# Side-chain substitutions in an antibody Fv modelled against FlaF

The target was the flagellar protein FlaF from Phyllobacterium, possibly a single domain of it.

Target sequence: MYQARYDDIMNDGADEARERERSLFDQSIVMLEAARDESGYASKGVEAVYFTSRLWMIVIEDLGSPANGLPPQLRASLISIGLFILRQLEAIRQETSRDYDSIIDITKTIRDGL

Starting Fv, numbered sequentially along its heavy (H:) and light (L:) chains, with target residues left unprefixed below: VH: QVQLQQSGSEMARPGASVKLPCKASGDDLDFRRIHWVKQRHGHGPEWIGNINTEKGKTNYAEKFKNKVTLTVDRSSRTVYMHLSRLTSEDSAVYYCTRRSFLSEYYYWGQGTSLTVSS VL: DILMTQTPLSLPVSLGDQASISCRSSQNFVHSDGNIYREWYLQRPGQSPKLLIYKTSERASGVPDRFSGSGSGTDFTLKISRVEAEDLGIYYCFQAYNRIRTFGGGTKLEIK

Predicted structure:
């Protein structure tokens, strides 16, 4: 029968799983921000694109399964977002785009809805 | 499709140890925790613990801390549950399960039936 | 330790009846994000538990609207407005709190 403050310091379970998902999206954001802010040619873009692409490929695969449990319309919307992000990341990898901000903004929106 | 593959049945003698596999298809282990649940015949399920498949960090229910060890082999995409000092009370179905991405749902393996008999 | 007490242990019904299953936890838990992580599972013979209700009152996708969950404080309830043959089995409440995950002891929904 203890209050939310106790729960905050003792948190676990479904909250742990949600925090892991948030942490993955946070890591993508941090890496993309670092790549965006890097001047000149450097390796941070390669790492950011690789991590973020791998994350979204795994997420899209999971969303493609009815066992994911989210409503079909929401799953389809999130898959579409993921595919858009993958296309943008490929353009960055091929040096035909430098638009990290679009990916960062979408990723923040998804993270914050967790 | 996402799948968690478990062996169908396992046999062991009292006092021995056993190693139960939970193999993920595709890239399913990346970025995910695998949970284990014990269910004895005629009893409710009991949460055993989980493992972070990327970093290997584990959590255990107190009842299982001295009975169970969880490990991951990333090259084979397999999580193992090691059970030690087996007794007849360890005879049960053991499930592995993981949470779906962006969802509150869990995907369950088919379960392994462990029989500990003399 | 957190204890989860389900009542009744057995619930005999006729098809079409309303059914109500209660679960009480030994500690009141509201997560820091404001959510209450309480779930209901149905386990049919020979199957793994299947999620029906999460976050106390949210129906899982594909679960008929005859299932509803509610709760406050340490008490939460699953209701079935019209029991059908496919609803028979054992119902488990579940709570995750502070790295502890606990299932209730179960309620067997069976034909009178």
């Amino acid at each position: 029968m203890y209050q939310a403050r106790y729960d905050d310091i003792m948190n676990d379970g479904a909250d742990e799983a949600r925090e892991r998902e948030r942490s993955l999206f946070d890591q993508s954001i941090v890496m993309l921000e670092a790549a965006r802010d890097e001047s000149g040619y450097a390796s941070k873009g390669v790492e950011a694109v690789y991590f973020t692409s791998r994350l979204w490929m795994i997420v899209i695969e999971d969303l493609g399964s009815p066992a994911n449990g989210l409503p079909p319309q929401l799953r389809a919307s999130l898959i579409s977002i993921g595919l858009f992000i993958l296309r943008q990341l490929e353009a960055i990898r091929q040096e035909t785009s430098r638009d990290y901000d679009s990916i960062i903004d979408i990723t923040k929106t998804i993270r914050d809805g967790l | 499709q996402v799948q968690l593959q478990q062996s169908g049945s396992e046999m062991a003698r009292p006092g021995a140890s056993v190693k139960l596999p939970c193999k993920a298809s595709g890239d399913d282990l990346d970025f995910r925790r695998i949970h284990w649940v014990k269910q004895r015949h005629g009893h409710g399920p009991e949460w055993i613990g989980n493992i972070n498949t990327e970093k290997g960090k584990t959590n255990y229910a107190e009842k299982f801390k001295n009975k169970v060890t969880l490990t991951v082999d990333r090259s084979s995409r397999t999580v193992y549950m090691h059970l030690s000092r087996l007794t007849s009370e360890d005879s049960a179905v053991y499930y592995c399960t993981r949470r779906s991405f962006l969802s509150e749902y869990y995907y369950w393996g088919q379960g392994t039936s462990l029989t500990v008999s003399s | 330790d957190i204890l989860m007490t389900q009542t009744p242990l057995s619930l005999p019904v006729s098809l079409g009846d309303q059914a109500s299953i209660s679960c009480r936890s030994s500690q009141n838990f509201v997560h820091s994000d404001g959510n209450i992580y309480r779930e209901w599972y149905l386990q049919r013979p020979g199957q793994s538990p299947k999620l029906l209700i999460y976050k106390t009152s949210e129906r899982a996708s594909g679960v008929p609207d005859r299932f509803s969950g509610s709760g406050s404080g340490t008490d939460f309830t699953l209701k079935i407005s019209r029991v059908e043959a496919e609803d028979l089995g054992i119902y488990y409440c579940f709570q995750a709190y502070n790295r502890i995950r606990t299932f209730g002891g179960g309620t067997k929904l069976e034909i009178k």

All structures and effects on binding were computed, and none was tested experimentally.

## CDR-L1 and the CDR-H3 loop

The first variant, L:Y37→E, was read as a probable gain in predicted affinity over the starting design. The tyrosine in CDR-L1 had made no steady contact, and the glutamate only grazed R18. The pose shifted, however, adding hydrogen bonds from H:N52 to E16, from H:S100 to the N68 backbone and from L:S61 to the G69 backbone. An acid may suit the neighbourhood of R18, but the benefit seemed largely indirect. This variant became the reference, the best design so far, against which the next was judged.

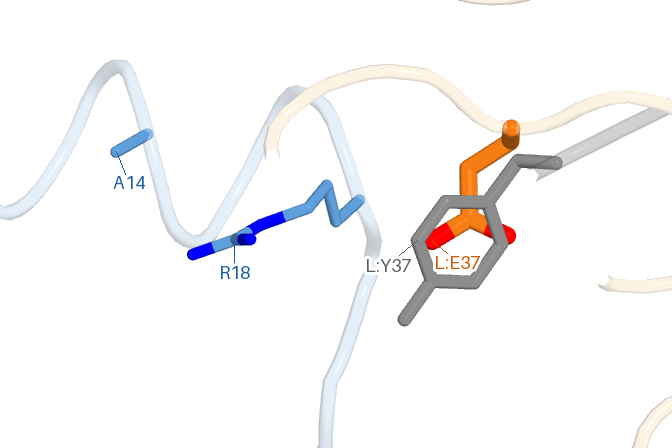
L:Y37→E near A14 and R18, with the old side chain in gray, the new one in orange and target residues in blue. Only one of the repeated predictions is pictured each time, with dashes for its possible hydrogen bonds; only those that persist from model to model count as bonds in the text.

Incorporating H:R99→F/L:N35→L was predicted to reduce affinity sharply. In CDR-H3, the arginine's hydrogen bond to the E19 backbone gave way to phenylalanine packing against A17 and R18. In CDR-L1, the asparagine had hydrogen-bonded to R18, whereas leucine merely brushed G13. The binder also moved and lost the bond from H:N52 to E16. Removing polar partners from this highly charged helix was plausibly costly, though neither substitution could be blamed alone.

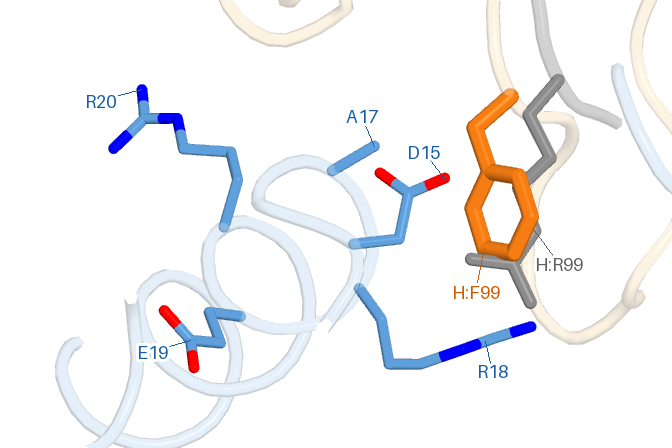
H:R99→F beside D15, A17, R18, E19 and R20.

For H:N52→D/H:K55→S/H:F101→M, modelled binding was about unchanged relative to the reference, which was retained. In a shifted pose, position H:52 of CDR-H2 traded its hydrogen bond to E16 for a salt bridge with R20, while H:55 made no steady contact as either residue. Methionine at H:101 lost the phenylalanine's contact with I58 but still lay against E21, V59 and D62 and kept the backbone hydrogen bonds to D62 and N68. An aromatic ring therefore appeared dispensable there.

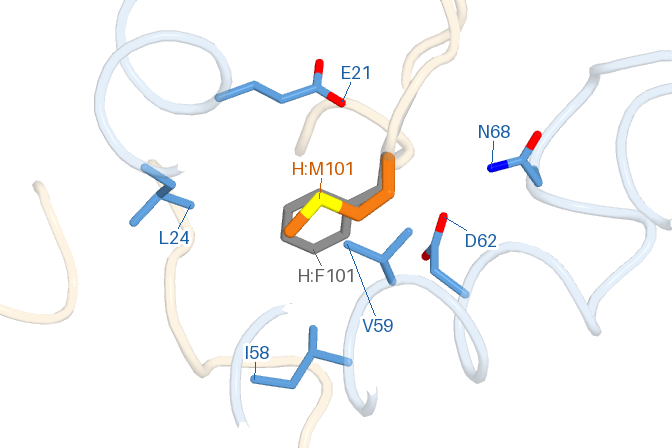
H:F101→M among E21, L24, I58, V59, D62 and N68.

The H:F101→Y/H:Y107→R/L:R101→F variant's predicted engagement with the target faded greatly. No reliable pose emerged, so only the former contacts could be described. H:F101 had sat against I58 and V59, H:Y107 had hydrogen-bonded to D62 and the N68 backbone, and L:R101 in CDR-L3 had bonded to the A17 backbone. A hydroxyl may have been unwelcome among the aliphatic side chains, and phenylalanine could not replace the arginine's hydrogen bond, but the cause remained unresolved.

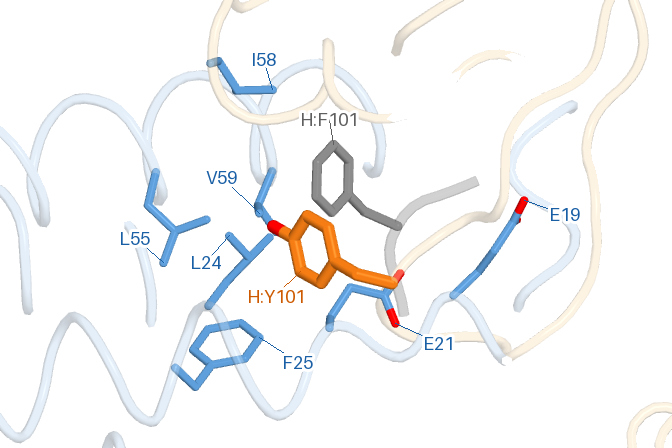
H:F101→Y laid onto the earlier design's pose, with E19, E21, L24, F25, L55, I58 and V59.

Setting H:R99→V/H:S100→D/H:S103→G against the reference gave the reference a large advantage in computed binding. Again the variant could not be placed with confidence. The arginine had bonded to the E19 backbone and both serines to the N68 backbone, with H:S103 also resting on L70. Glycine might have loosened CDR-H3, and aspartate would be a poor partner for a backbone carbonyl, although neither explanation was tested separately.

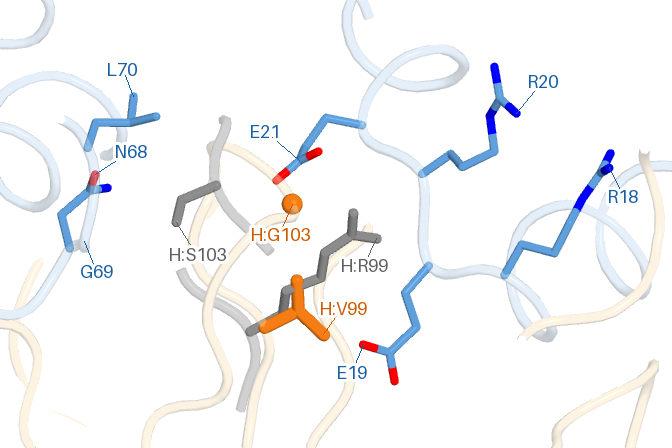
H:S103→G and H:R99→V laid onto the earlier design's pose, with R18, E19, R20, E21, N68, G69 and L70.

## CDR-H1 and the neighbouring loops

Upon H:D30→T/H:R32→Y, the complex was predicted to form far less readily. The salt bridge from H:D30 to R54 became a hydrogen bond from threonine, and the tyrosine reached I58 where the arginine had held no steady contact. As the pose moved, H:R33 and H:H35 found D12, but E16 lost its salt bridge with H:R33 and its hydrogen bond with H:N52. The new contacts apparently did not repay the lost charge pairing.

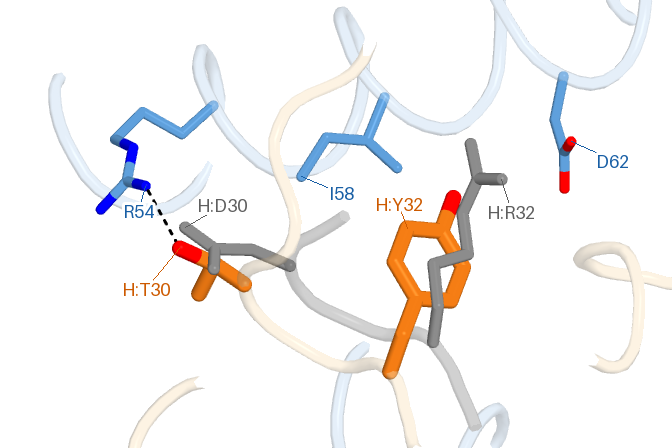
H:R32→Y and H:D30→T near R54, I58 and D62.

H:R33→P/H:S100→A/L:N35→K was read as a probable large gain in predicted affinity. Proline gave up the arginine's salt bridge with E16 and settled against M10 and D12. Alanine remained against N68 without the serine's hydrogen bond, and the lysine formed a salt bridge with D15 in place of the asparagine's bond to R18. The binder repositioned, bringing H:L29 onto L55, H:R32 into a salt bridge with D62 and H:H35 into a hydrogen bond with D12. Better pairing with the target's acids, together with the new nonpolar contacts, probably outweighed the losses. All three substitutions entered the reference, their individual shares unknown.

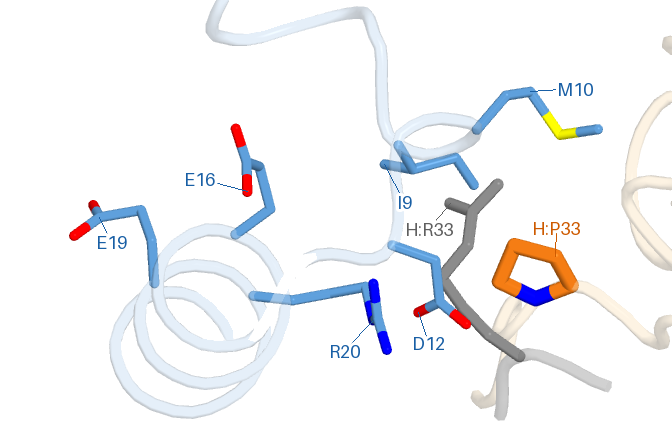
H:R33→P with I9, M10, D12, E16, E19 and R20.

Incorporating H:F31→D/H:F101→M was predicted to raise affinity. H:F31 had leaned on R20, whereas the aspartate made only glancing contact with I9 and R20. At H:101, methionine kept the backbone bonds to D62 and N68 and lay against I58 and D62, relinquishing the ring's contacts with E21, L24, F25 and V59. Elsewhere, H:S103 regained L70 and the L:N98 backbone bonded to N11. Smaller side chains may have let adjacent loops settle, but the local contacts did not explain the gain, and methionine had earlier been part of a neutral variant. Both substitutions were carried forward.

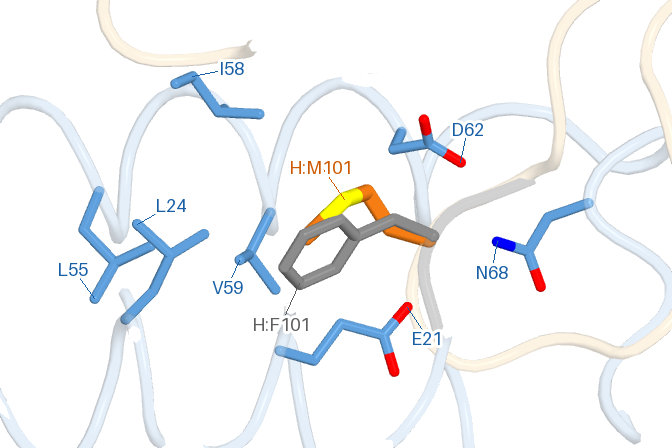
H:F101→M with E21, L24, L55, I58, V59, D62 and N68.

## CDR-H2 and the light chain at the target's N-terminal segment

For H:I51→G/H:N59→D/L:R101→S, modelled binding deteriorated severely relative to the reference. The two CDR-H2 residues had only skimmed M10; glycine lost that contact and aspartate skimmed N11 instead. L:R101, by contrast, had lain against D12 and hydrogen-bonded to the backbone of N11 and D12, and serine made no steady contact. The pose changed, taking H:P33 off M10 and D12 and H:N52 off M10. The arginine's long reach was a likely loss, though glycine could also have destabilised CDR-H2.

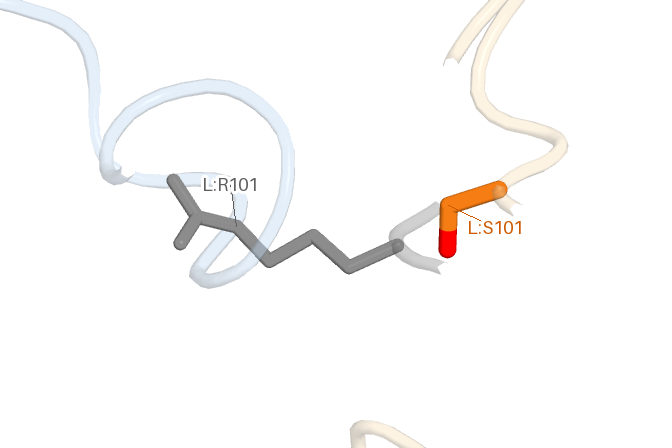
L:R101→S, with the old binder laid onto the new pose and no target residue close enough to be drawn.

The H:Y106→D/L:R101→P variant's engagement with the target was also expected to fade greatly. H:Y106 had hydrogen-bonded to both the side chain and backbone of D12, complementing L:R101, and neither replacement held a steady contact. The binder shifted, and H:P33, H:N50 and H:N52 lost their contacts with M10. The D12 loop seemed to need hydrogen-bond donors, which neither an acid nor a proline supplied.

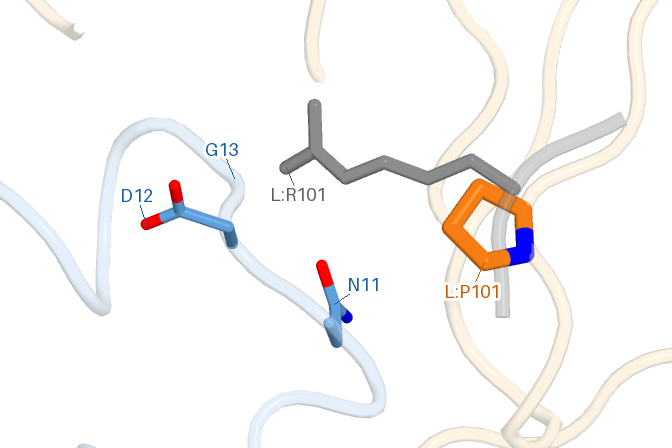
L:R101→P near N11, D12 and G13.

L:K55→R against the reference was a near tie in computed binding, and the lysine stayed. Both residues at this CDR-L2 position rested on A14 and formed a salt bridge with D15. The site apparently accepted either long, positively charged side chain.

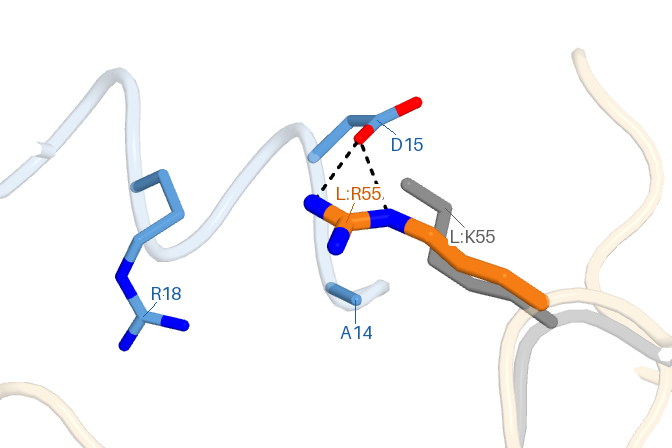
L:K55→R beside A14, D15 and R18.

Upon H:I51→F/H:N52→W/L:R101→Y, the complex was predicted to form less readily. Phenylalanine made no steady contact, tryptophan lay against E16 and R20 instead of M10, and tyrosine only grazed G13 and E16 without reproducing the arginine's backbone bonds. The altered pose gave H:D31 a salt bridge with R20, but it separated H:P33 and H:H35 from D12 and brought H:R99 close to the like charge of R18. The aromatic bulk probably displaced the binder from the M10–D12 segment.

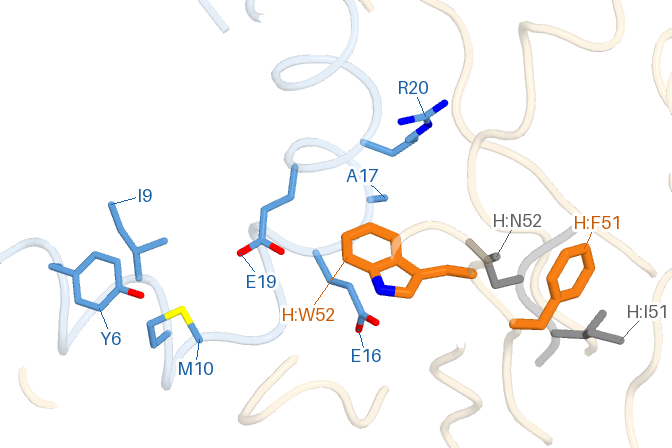
H:N52→W and H:I51→F with Y6, I9, M10, E16, A17, E19 and R20.

## CDR-H3 between the D12 and N68 regions

H:R99→F, this time alone, was read as making no real difference to predicted affinity and was not retained. The arginine had formed a salt bridge and a hydrogen bond with D12, but it also sat near the positive R20. Phenylalanine instead spread across D12, G13, A14 and A17, while several heavy-chain contacts with M10 lapsed. Added packing and relief from repulsion may have balanced these losses. The result cast suspicion on L:N35→L in the earlier pairing, although the reference had since changed.

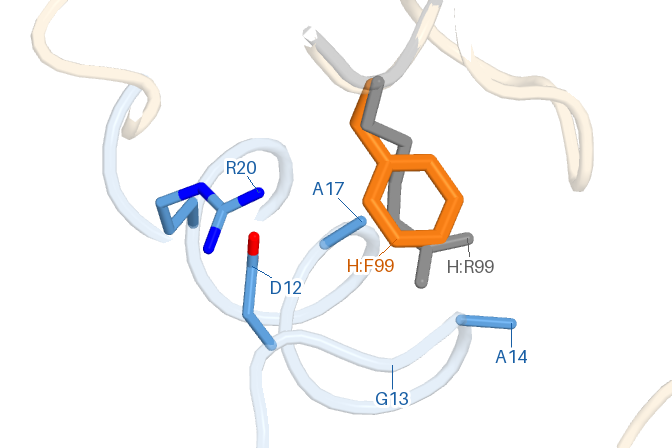
H:R99→F against D12, G13, A14, A17 and R20.

Incorporating H:Y107→R/L:Y97→N was predicted to leave affinity essentially unaltered, so the reference stood. Arginine preserved the tyrosine's bond to the D62 backbone and its contact with A67, formed a salt bridge with D62 and bonded to S65, but no longer lay against N68. Position L:97 remained peripheral. H:N59 gained contacts with I9 and M10, while L:R99 lost its hold on D7 and N11. Either hydrogen-bond donor thus seemed workable at H:107, so arginine alone was unlikely to explain the earlier triple variant's poor showing.

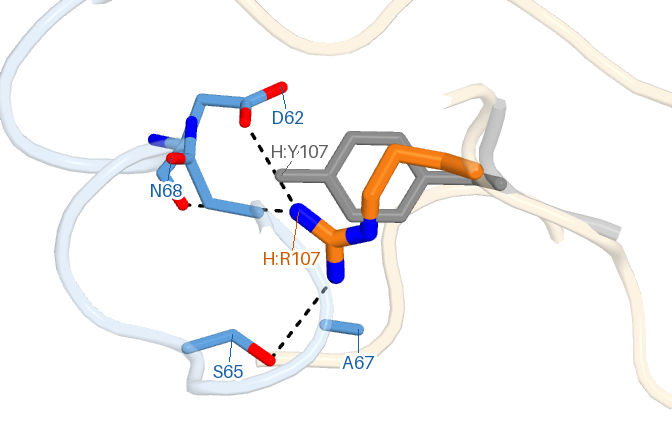
H:Y107→R beside D62, S65, A67 and N68.

For H:R99→W/L:K35→H, modelled binding deteriorated steeply relative to the reference. Tryptophan abandoned D12 to lie along A14, A17, R18 and E21, hydrogen-bonding to E21. Histidine, usually uncharged, reduced the salt bridge with D15 to a hydrogen bond. In the new pose H:P33 left M10 and D12, and H:L29 left L24. Since phenylalanine had been tolerated at H:99, the indole's greater size, the lost charge at L:35, or both were plausible causes.

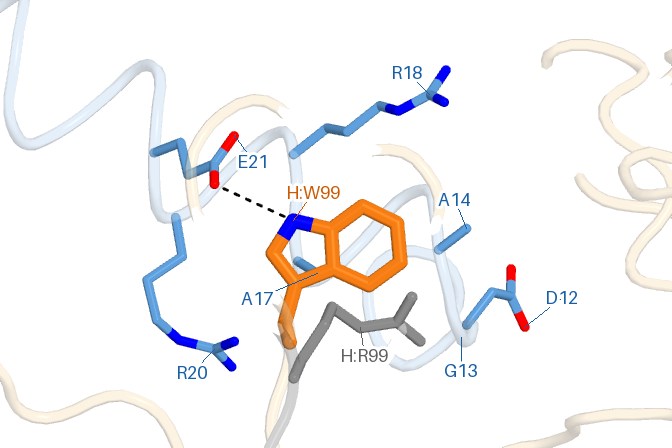
H:R99→W with D12, G13, A14, A17, R18, R20 and E21.

The H:G26→I/H:S103→K/H:E104→R variant's predicted engagement weakened drastically, and no dependable pose was obtained. H:G26 had been only marginally in contact with E61, and H:E104 with R18 and L70. H:S103 had been more closely fitted, resting on N68 and L70 and bonding to the N68 backbone and, through its own backbone, to R18. Lysine might have crowded that space, and added positive charge could have repelled R18.

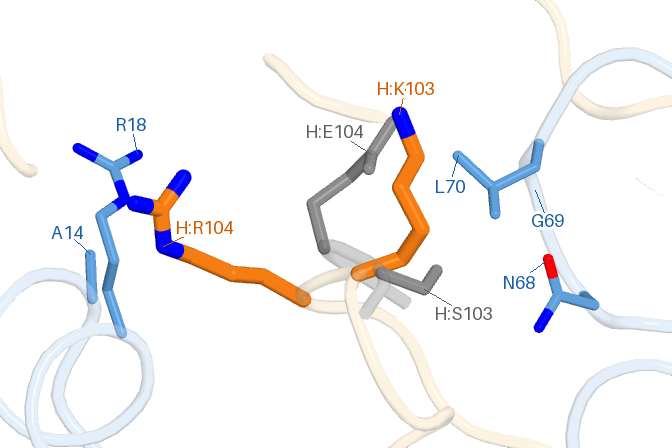
H:S103→K and H:E104→R with A14, R18, N68, G69 and L70.

Comparing H:N52→Y/H:A100→V/H:M101→L with the reference left the reference far ahead in computed binding. Tyrosine lost the asparagine's contact with M10 and scarcely reached R20. Valine touched D62 as well as N68, while leucine exchanged I58 for E21 and V59 and lost the backbone bond to N68. The pose shifted, and H:P33 and H:N50 also let go of M10. Branched side chains may have distorted the tip of CDR-H3, though the aromatic residue at H:52 was an equally plausible cause.

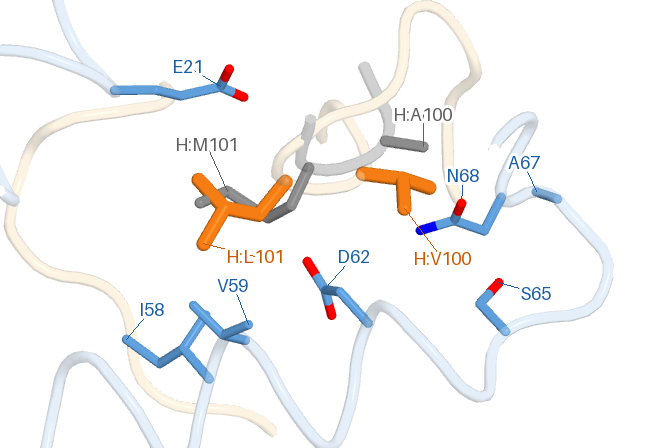
H:M101→L and H:A100→V among E21, I58, V59, D62, S65, A67 and N68.

## The interface as a whole

The best design combined L:Y37→E, H:R33→P/H:S100→A/L:N35→K and H:F31→D/H:F101→M. Its interface was modelled with confidence, and it was predicted to bind far better than the starting Fv.

Final sequence: VH: QVQLQQSGSEMARPGASVKLPCKASGDDLDDRPIHWVKQRHGHGPEWIGNINTEKGKTNYAEKFKNKVTLTVDRSSRTVYMHLSRLTSEDSAVYYCTRRAMLSEYYYWGQGTSLTVSS VL: DILMTQTPLSLPVSLGDQASISCRSSQNFVHSDGKIEREWYLQRPGQSPKLLIYKTSERASGVPDRFSGSGSGTDFTLKISRVEAEDLGIYYCFQAYNRIRTFGGGTKLEIK

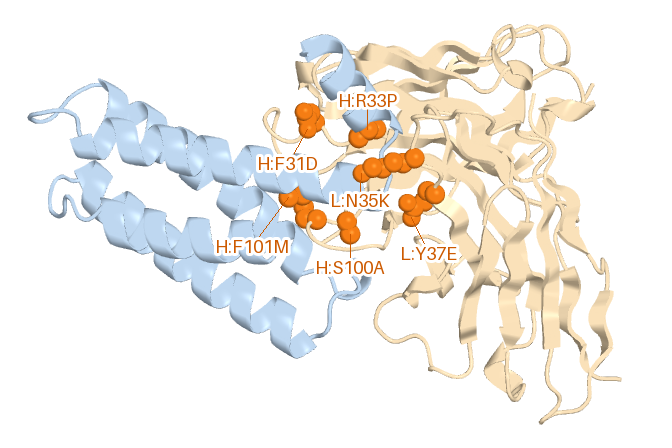
The final complex, with the target in pale blue, the binder in pale orange and side chains that differ from the start as orange spheres.

The predictions favoured a binder that held the target's N-terminal segment closely. Compact H:P33, H:N50 and H:N52 met M10, while the donors H:H35, H:Y106 and L:R101 surrounded D12. H:99 accepted arginine or phenylalanine. Nearby, D15 was best served by positive residues, with lysine at L:35 and lysine or arginine at L:55, and glutamate was preferred to tyrosine at L:37 near R18.

On the other side, H:L29 covered the hydrophobic patch of L24, F51, L55 and I58, and an acid in CDR-H1 paired with R54. D62 was met by H:R32 and by tyrosine or arginine at H:107. The favoured CDR-H3 carried small residues at H:100 and H:103 against N68, and methionine or phenylalanine at H:101 with its backbone bonded to D62 and N68.

The predictions disfavoured variants that replaced L:R101, put an aromatic residue at H:52, removed the charge at L:35, or placed larger or charged side chains at H:100 or H:103. These warnings rested on combined substitutions, so they marked risks more firmly than causes. New contacts were generally a poor exchange when they came with a shift away from M10 and D12.